# Fitting a minibinder to the helices of a DUF3791 protein

A lone histidine stands on a helical face of a bacterial DUF3791 domain-containing protein, flanked by hydrophobic side chains and ringed by charged ones. That face was the target for a 92-residue helical minibinder.

Target sequence: MEADKTLLHMKFSRVVARFAEQQKIPAEKALEFFYHSETYRELNEGIADLHCRSDQYIVDELKAEYLDLNG

Starting binder: SKEDVLEILDDLYDLVKKNKEFDEDLSEKIISALSKIIKLAKNLSPETAKSVSSLASALEKKVKKYKFSDNSKSFKLQLRVFIIIKKKEVEQ

The starting design laid its fourth helix across the target's His9, Ser13 and Leu31. A script chose the binder mutations, and each mutant was built from the running best and compared with it. All structures, and all verdicts on whether binding rose or fell, came from computation rather than experiment.

## Mutant 1

Arginine 80 to tyrosine, isoleucine 85 to valine and lysine 88 to glutamate came first. Arg80 had formed a salt bridge with the target's Glu28, Ile85 had rested against its His9, Phe12, Ser13 and Leu31, and Lys88 against its Tyr35. Predicted affinity was lower, with no reliable binding pose. Losing an ion pair while shrinking a central side chain may have been too much.

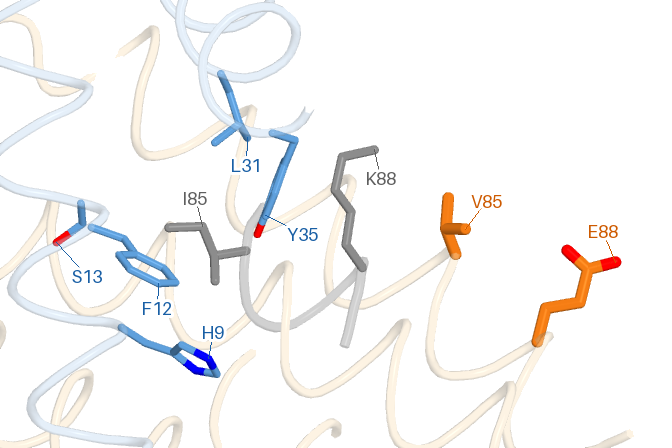
Valine 85 and glutamate 88 overlaid on the earlier pose near target His9, Leu31 and Tyr35, with old side chains gray, new ones orange and target residues blue. Dashes in these pictures mark polar contacts in a single prediction; the text follows the consensus of the predictions, so the two can differ.

## Mutant 2

Lysine 42 to isoleucine accompanied phenylalanine 82 to asparagine and isoleucine 85 to valine. Lys42 had no stable contact, whereas Phe82 covered the target's His9, Met10 and Ser13, beside Ile85. The set was predicted to impair binding, and the pose became uncertain, probably because less hydrophobic surface remained to meet the target's His9.

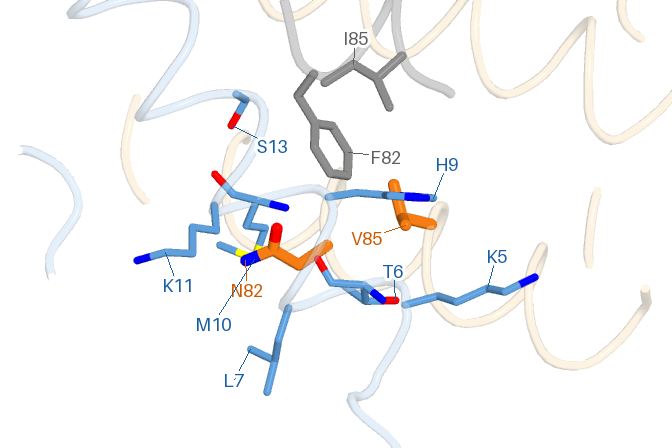
Asparagine 82 and valine 85 overlaid on the earlier pose near target His9, Met10 and Ser13.

## Mutant 3

Next came glutamate 60 to lysine, glutamine 78 to methionine and valine 81 to asparagine. On the target, Glu60 had sat near the like-charged Glu28, Gln78 against Arg14, and Val81 against Ser13 and Val16. This was expected to be a weaker binder, and it found no convincing pose. Burying a polar amide may have outweighed any relief of repulsion.

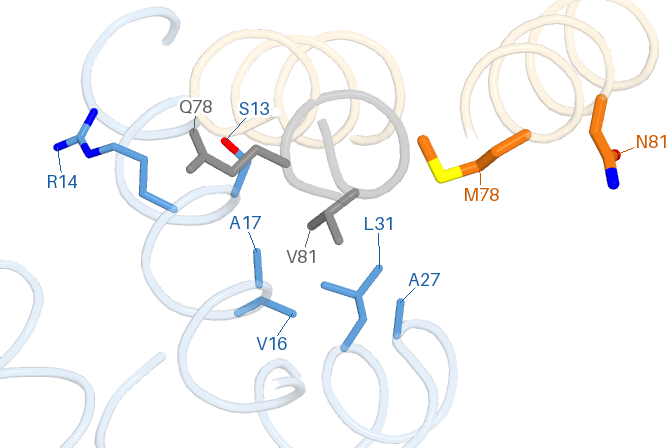
Methionine 78 and asparagine 81 overlaid on the earlier pose near target Ser13, Arg14 and Val16.

## Mutant 4

Leucine 77 to tyrosine altered a residue touching the target's Ala17, Glu21 and Ala27. Arginine 80 to histidine and phenylalanine 82 to glutamine replaced the partners of its Glu28 and Met10. The trio was predicted to diminish binding, leaving the placement unresolved. Histidine is shorter than arginine and mostly neutral, and glutamine likely gave poorer hydrophobic cover.

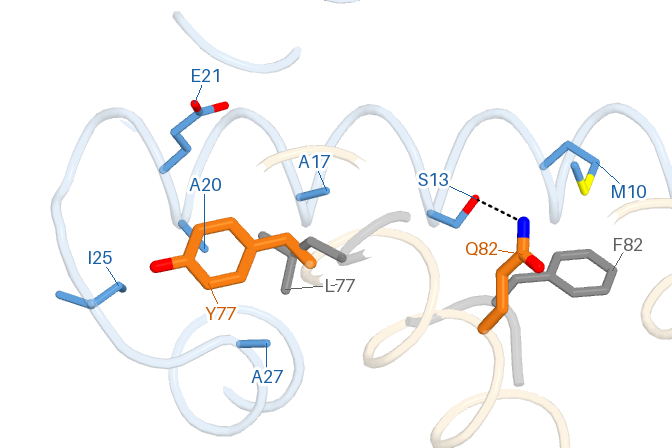
Tyrosine 77 and glutamine 82 with target Met10, Ser13, Ala17 and Glu21.

## Mutant 5

Phenylalanine 82 to asparagine returned, with isoleucine 84 to glutamate and glutamate 89 to serine. Ile84 had touched the target's Leu31, while Phe82 and the hydrogen-bonding Glu89 met its His9. The mutations were predicted to be damaging, and no dependable pose emerged. A carboxylate between the target's Leu31 and acidic Glu28 plausibly added to the cost of losing the ring.

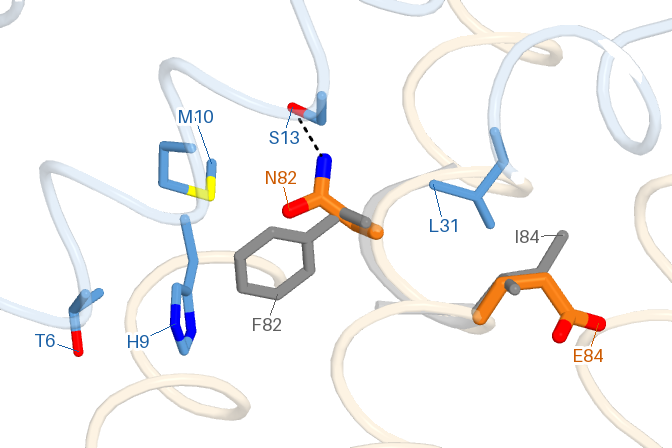
Asparagine 82 and glutamate 84 with target His9, Met10 and Leu31.

## Mutant 6

Glutamine 78 to aspartate, phenylalanine 82 to tyrosine and lysine 88 to methionine changed the residues facing the target's Arg14, Met10 and Tyr35, respectively. Predicted affinity fell, again without a trustworthy pose, so the starting design remained the running best. Aspartate might have attracted the target's Arg14, but it is short and a poor helix former.

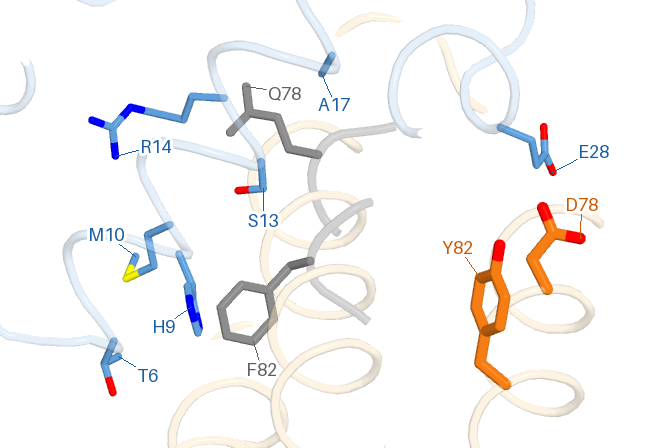
Aspartate 78 and tyrosine 82 overlaid on the earlier pose near target His9, Met10 and Arg14.

## Mutant 7

Serine 32 to alanine and lysine 50 to arginine involved residues with no lasting target contact. Isoleucine 84 to leucine reshaped the one touching the target's Leu31. The combination was predicted to boost binding greatly, and it became the running best.

The binder shifted. Leu84 reached the target's Ala27 and Glu28 as well as Leu31, and Arg50 met its Glu2, while Ala32 made no steady contact. The binder's Ser54 gained a hydrogen bond to target Thr6, its Glu89 formed a salt bridge with target Lys5, and its Glu60 left target Glu28. The better seating probably mattered, though no single mutation could be credited.

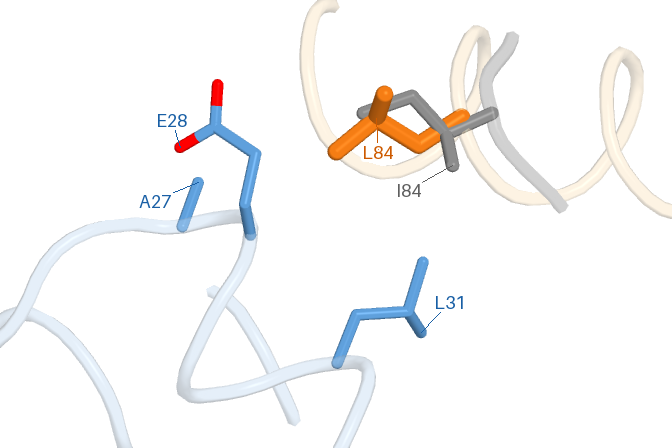
Isoleucine 84 to leucine, with target Ala27, Glu28 and Leu31.

## Mutant 8

Tyrosine 13 to alanine, serine 74 to alanine and isoleucine 85 to threonine followed. The binder's Tyr13 had hydrogen-bonded to the target's Glu28, Ser74 had grazed its Glu21, and Ile85 had lain between its His9 and Leu31. Predicted affinity was far lower, with no credible pose. Alanine cannot make that hydrogen bond, and threonine likely suited the hydrophobic patch poorly.

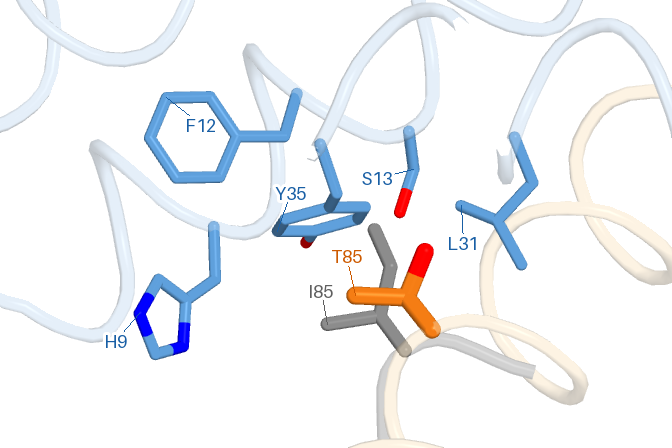
Isoleucine 85 to threonine, with target His9, Phe12 and Leu31.

## Mutant 9

Arginine 50 to lysine, phenylalanine 82 to tyrosine and isoleucine 85 to valine were conservative swaps opposite the target's Glu2, Met10 and Phe12, respectively. They were predicted to impair binding. Tyr82 kept the old ring's contacts, but Lys50 only brushed the target's Glu2, and Val85 retained its His9 while losing Phe12, Ser13 and Leu31. Valine, one carbon smaller, seemed too short to span the patch.

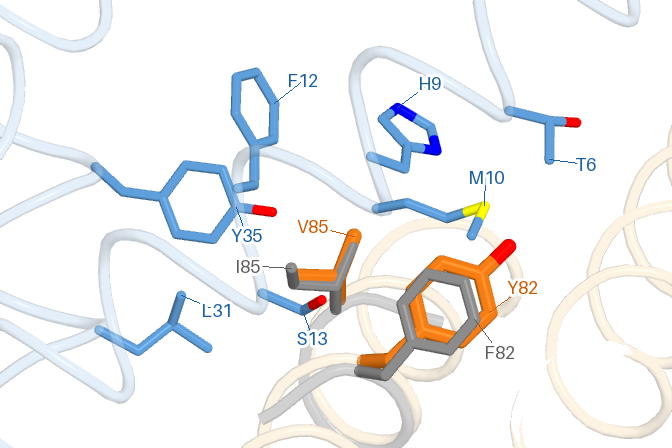
Tyrosine 82 and valine 85 with target His9, Met10, Phe12 and Leu31.

## Mutant 10

This mutant combined lysine 39 to valine, lysine 62 to glutamate and glutamine 78 to tyrosine. Lys39 had no steady contact, Lys62 skimmed the target's Met10, and Gln78 touched its Arg14 and Ala17. It was expected to be a stronger binder and took over as the running best.

Tyr78 lay against the target's Ser13 and Arg14, Glu62 settled onto its Met10, and the binder's Tyr13 leaned into target Glu28. Val39 stayed off the interface. An aromatic ring offers arginine a broad surface, which may explain part of the gain.

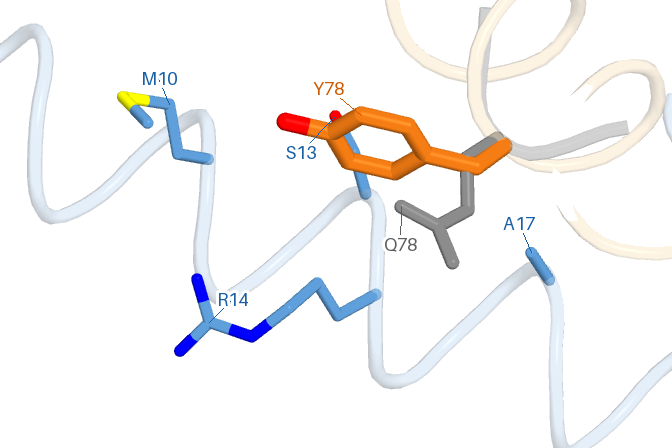
Glutamine 78 to tyrosine, with target Ser13, Arg14 and Ala17.

## Mutant 11

Serine 57 to lysine, at a position without stable contact, joined lysine 88 to arginine and glutamate 89 to histidine. Lys88 had touched the target's Tyr35, and Glu89 had paired with its Lys5. The set was predicted to be severely damaging, and the pose became unreliable. Removing the negative charge opposite that lysine was one likely cause.

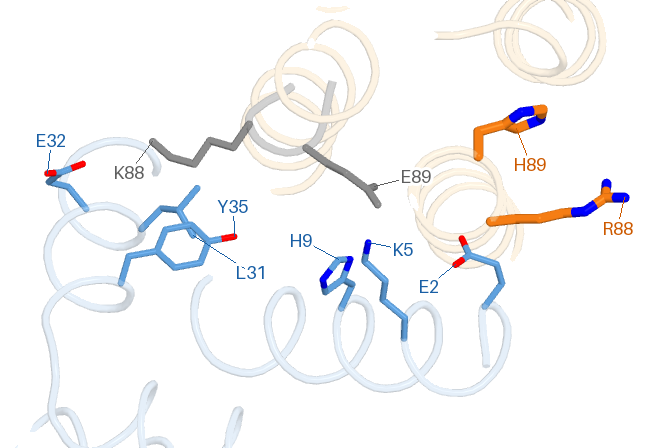
Arginine 88 and histidine 89 overlaid on the earlier pose near target Lys5, His9 and Tyr35.

## Mutant 12

The mutations were lysine 17 to arginine, arginine 50 to glutamine and leucine 55 to phenylalanine. Lys17 had grazed the target's Glu28 and Leu55 its Thr6 and His9, while Arg50 rested on its Glu2. Predicted affinity was lower.

None of the new residues held a steady contact. The binder's Tyr13 and Ser54 lost their hydrogen bonds, and its Glu60 again approached target Glu28. New bonds from binder Arg80 to that glutamate and binder Lys86 to target His9 apparently failed to compensate.

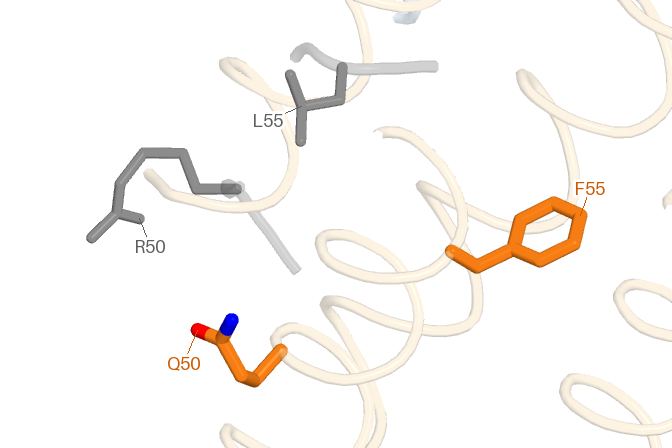
Glutamine 50 and phenylalanine 55, with the old binder overlaid on the new pose and no target residue close enough to draw.

## Mutant 13

Arginine 50 to lysine, tyrosine 78 to glutamine and leucine 84 to isoleucine restored starting residues opposite the target's Glu2, Arg14 and Leu31, respectively. The reversions were predicted to diminish binding sharply. Lys50 and Gln78 kept the same partners, while Ile84 held the target's Leu31 but lost Ala27 and Glu28. Those modest differences did not fully explain so large a drop.

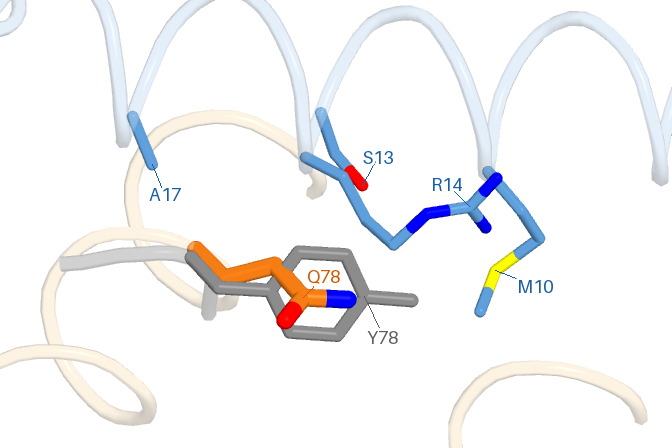
Tyrosine 78 to glutamine, with target Ser13 and Arg14.

## Mutant 14

Leucine 55 to isoleucine came with tyrosine 78 to aspartate and arginine 80 to leucine. Tyr78 had covered the target's Ser13 and Arg14, while Leu55 lightly touched its Thr6 and His9, and Arg80 its Ala27 and Glu28. The result was expected to be a much weaker binder, with no settled pose. Losing both the ring and a positive charge near the target's Glu28 may have been responsible.

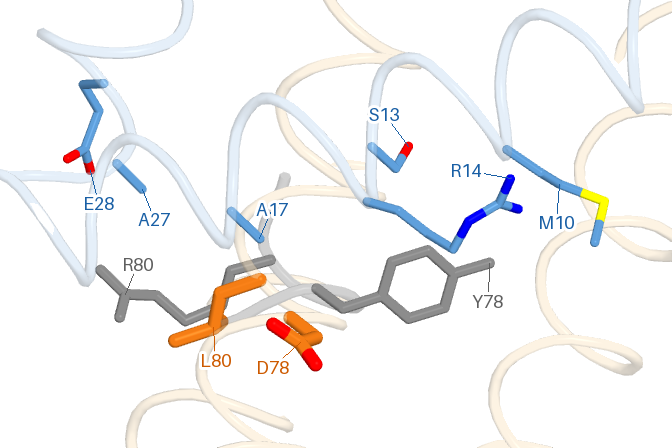
Aspartate 78 and leucine 80 overlaid on the earlier pose near target Arg14, Ala27 and Glu28.

## Mutant 15

Glutamate 62 to asparagine, valine 81 to glutamate and leucine 84 to phenylalanine were tried together. On the target, Glu62 had met Met10, Val81 had contacted Ser13, Val16 and Ala17, and Leu84 had spanned Ala27, Glu28 and Leu31. Predicted affinity dropped steeply, and no clear pose survived. A buried charge at 81 was a likely liability, perhaps compounded by crowding at 84.

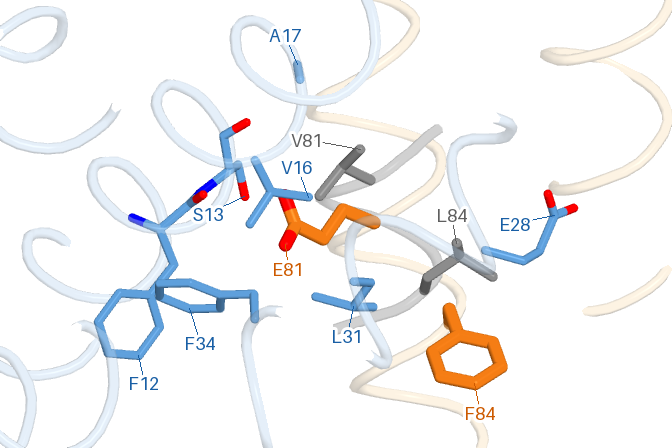
Glutamate 81 and phenylalanine 84 overlaid on the earlier pose near target Ser13, Val16 and Leu31.

## Mutant 16

Tyrosine 13 to arginine, alanine 58 to glutamine and glutamate 89 to leucine came next. Tyr13 had bonded to the target's Glu28 and Glu89 to its Lys5, while Ala58 skimmed its Thr6 and Met10. They were predicted to impair binding badly, leaving the pose in doubt. Leucine cannot form a salt bridge, and arginine's charge may have been no substitute for tyrosine's fit.

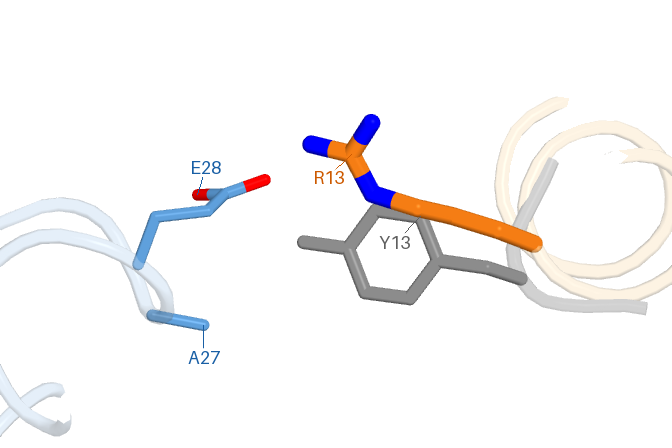
Arginine 13 overlaid on the earlier pose near target Ala27 and Glu28.

## Mutant 17

Arginine 50 to lysine, leucine 55 to lysine and tyrosine 78 to arginine changed residues facing the target's Glu2, His9 and Arg14, respectively. Predicted affinity was lower. Lys50 kept its contact and Lys55 gained a hydrogen bond to the target's His9, but Arg78 set a positive charge beside its Arg14. That repulsion, with looser contact between binder Tyr13 and target Glu28, probably outweighed the gain.

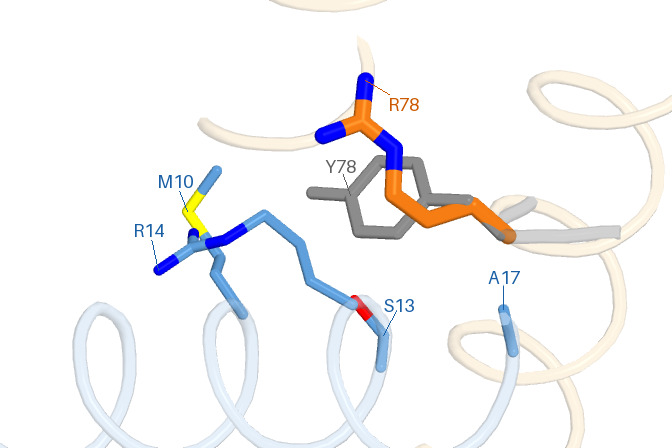
Tyrosine 78 to arginine, with target Ser13 and Arg14.

## Mutant 18

Alanine 58 to isoleucine enlarged a residue grazing the target's Thr6 and Met10. Tyrosine 78 to glutamine and phenylalanine 82 to glutamine removed the rings over its Arg14 and His9. This was predicted to diminish binding. Ile58 pressed against the target's Thr6 and Met10, but Gln78 made only glancing contacts, Gln82 lost target His9, and binder Glu62 left target Met10. The added bulk seemingly could not replace the aromatic surfaces.

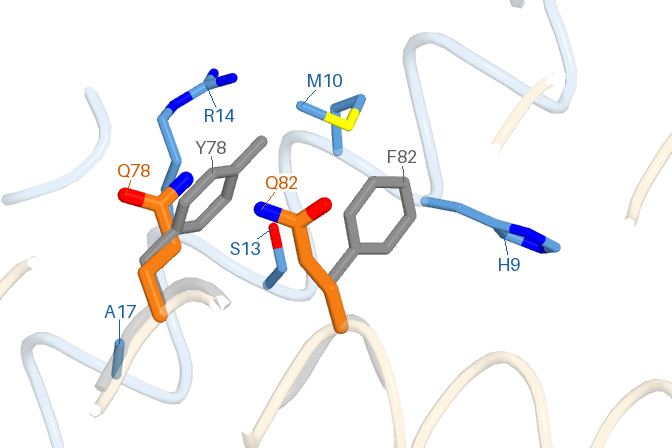
Glutamines 78 and 82 with target His9, Met10, Ser13 and Arg14.

## Mutant 19

Leucine 55 to phenylalanine, leucine 77 to alanine and leucine 84 to lysine were combined. Leu55 had brushed the target's Thr6 and His9, Leu77 had rested on its Ala17 and Glu21, and Leu84 on its Ala27, Glu28 and Leu31. The mutations were predicted to improve binding and were kept.

Phe55 and Ala77 made only light contact, while Lys84 still lay against the target's Leu31. The binder's Arg80 regained its salt bridge with target Glu28, Val81 traded target Ala17 for Leu31, and the Phe82 backbone hydrogen-bonded to target Ser13, which Ile85 no longer touched. A smaller residue at 77 may have let the helix settle differently, though that was never isolated.

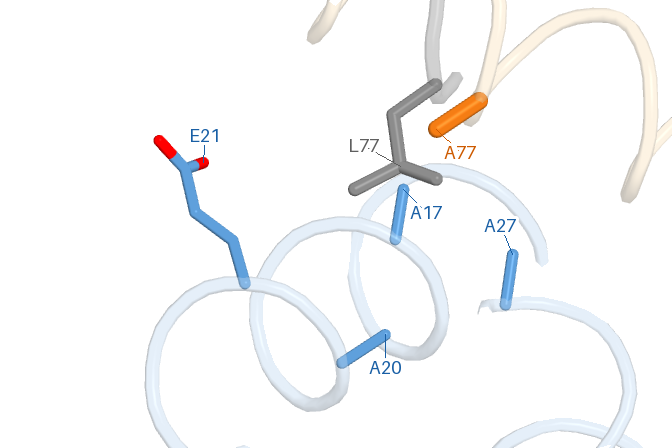
Leucine 77 to alanine, with target Ala17, Glu21 and Ala27.

## The best design

Mutant 19 was the best overall, with a confidently modelled interface and far higher predicted affinity than the start. It carried Ala32, Val39, Arg50, Phe55, Glu62, Ala77, Tyr78 and Lys84.

Final binder: SKEDVLEILDDLYDLVKKNKEFDEDLSEKIIAALSKIIVLAKNLSPETARSVSSFASALEKEVKKYKFSDNSKSFKAYLRVFIKIKKKEVEQ

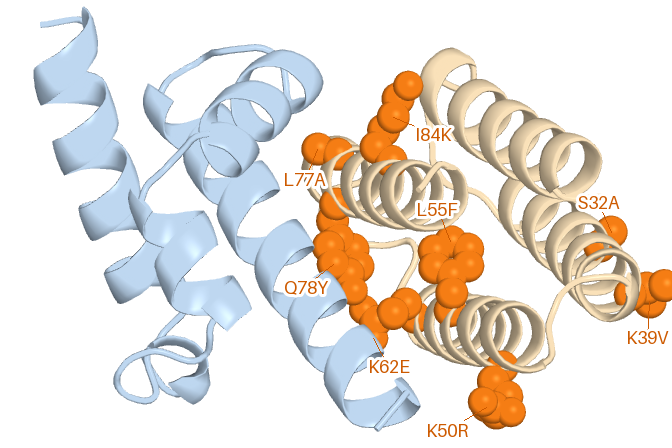
The final complex, with the target pale blue, the binder pale orange and side chains that differ from the start as orange spheres.

## What this target wants

The predictions favored a hydrophobic core on the binder's fourth helix: Val81 against the target's Ser13, Val16 and Leu31, Phe82 over its His9 and Met10, and Ile85 reaching its His9, Phe12 and Leu31. Beside that core, they favored an aromatic Tyr78 against the target's Arg14, leucine or lysine at 84 on its Leu31, Lys88 along its Tyr35, and Glu62 on its Met10.

Around the rim, the favored design supplied matching polar groups: Tyr13 and Arg80 for the target's Glu28, Glu89 for its Lys5, and the hydroxyls of Ser54 and Ser74 for its Thr6 and Glu21.

The predictions disfavored polar residues at binder positions 81 and 82, smaller ones at 85, aspartate or arginine at 78, and loss of Tyr13 or Glu89. Because mutations always came in threes, these preferences remain inferences from combinations.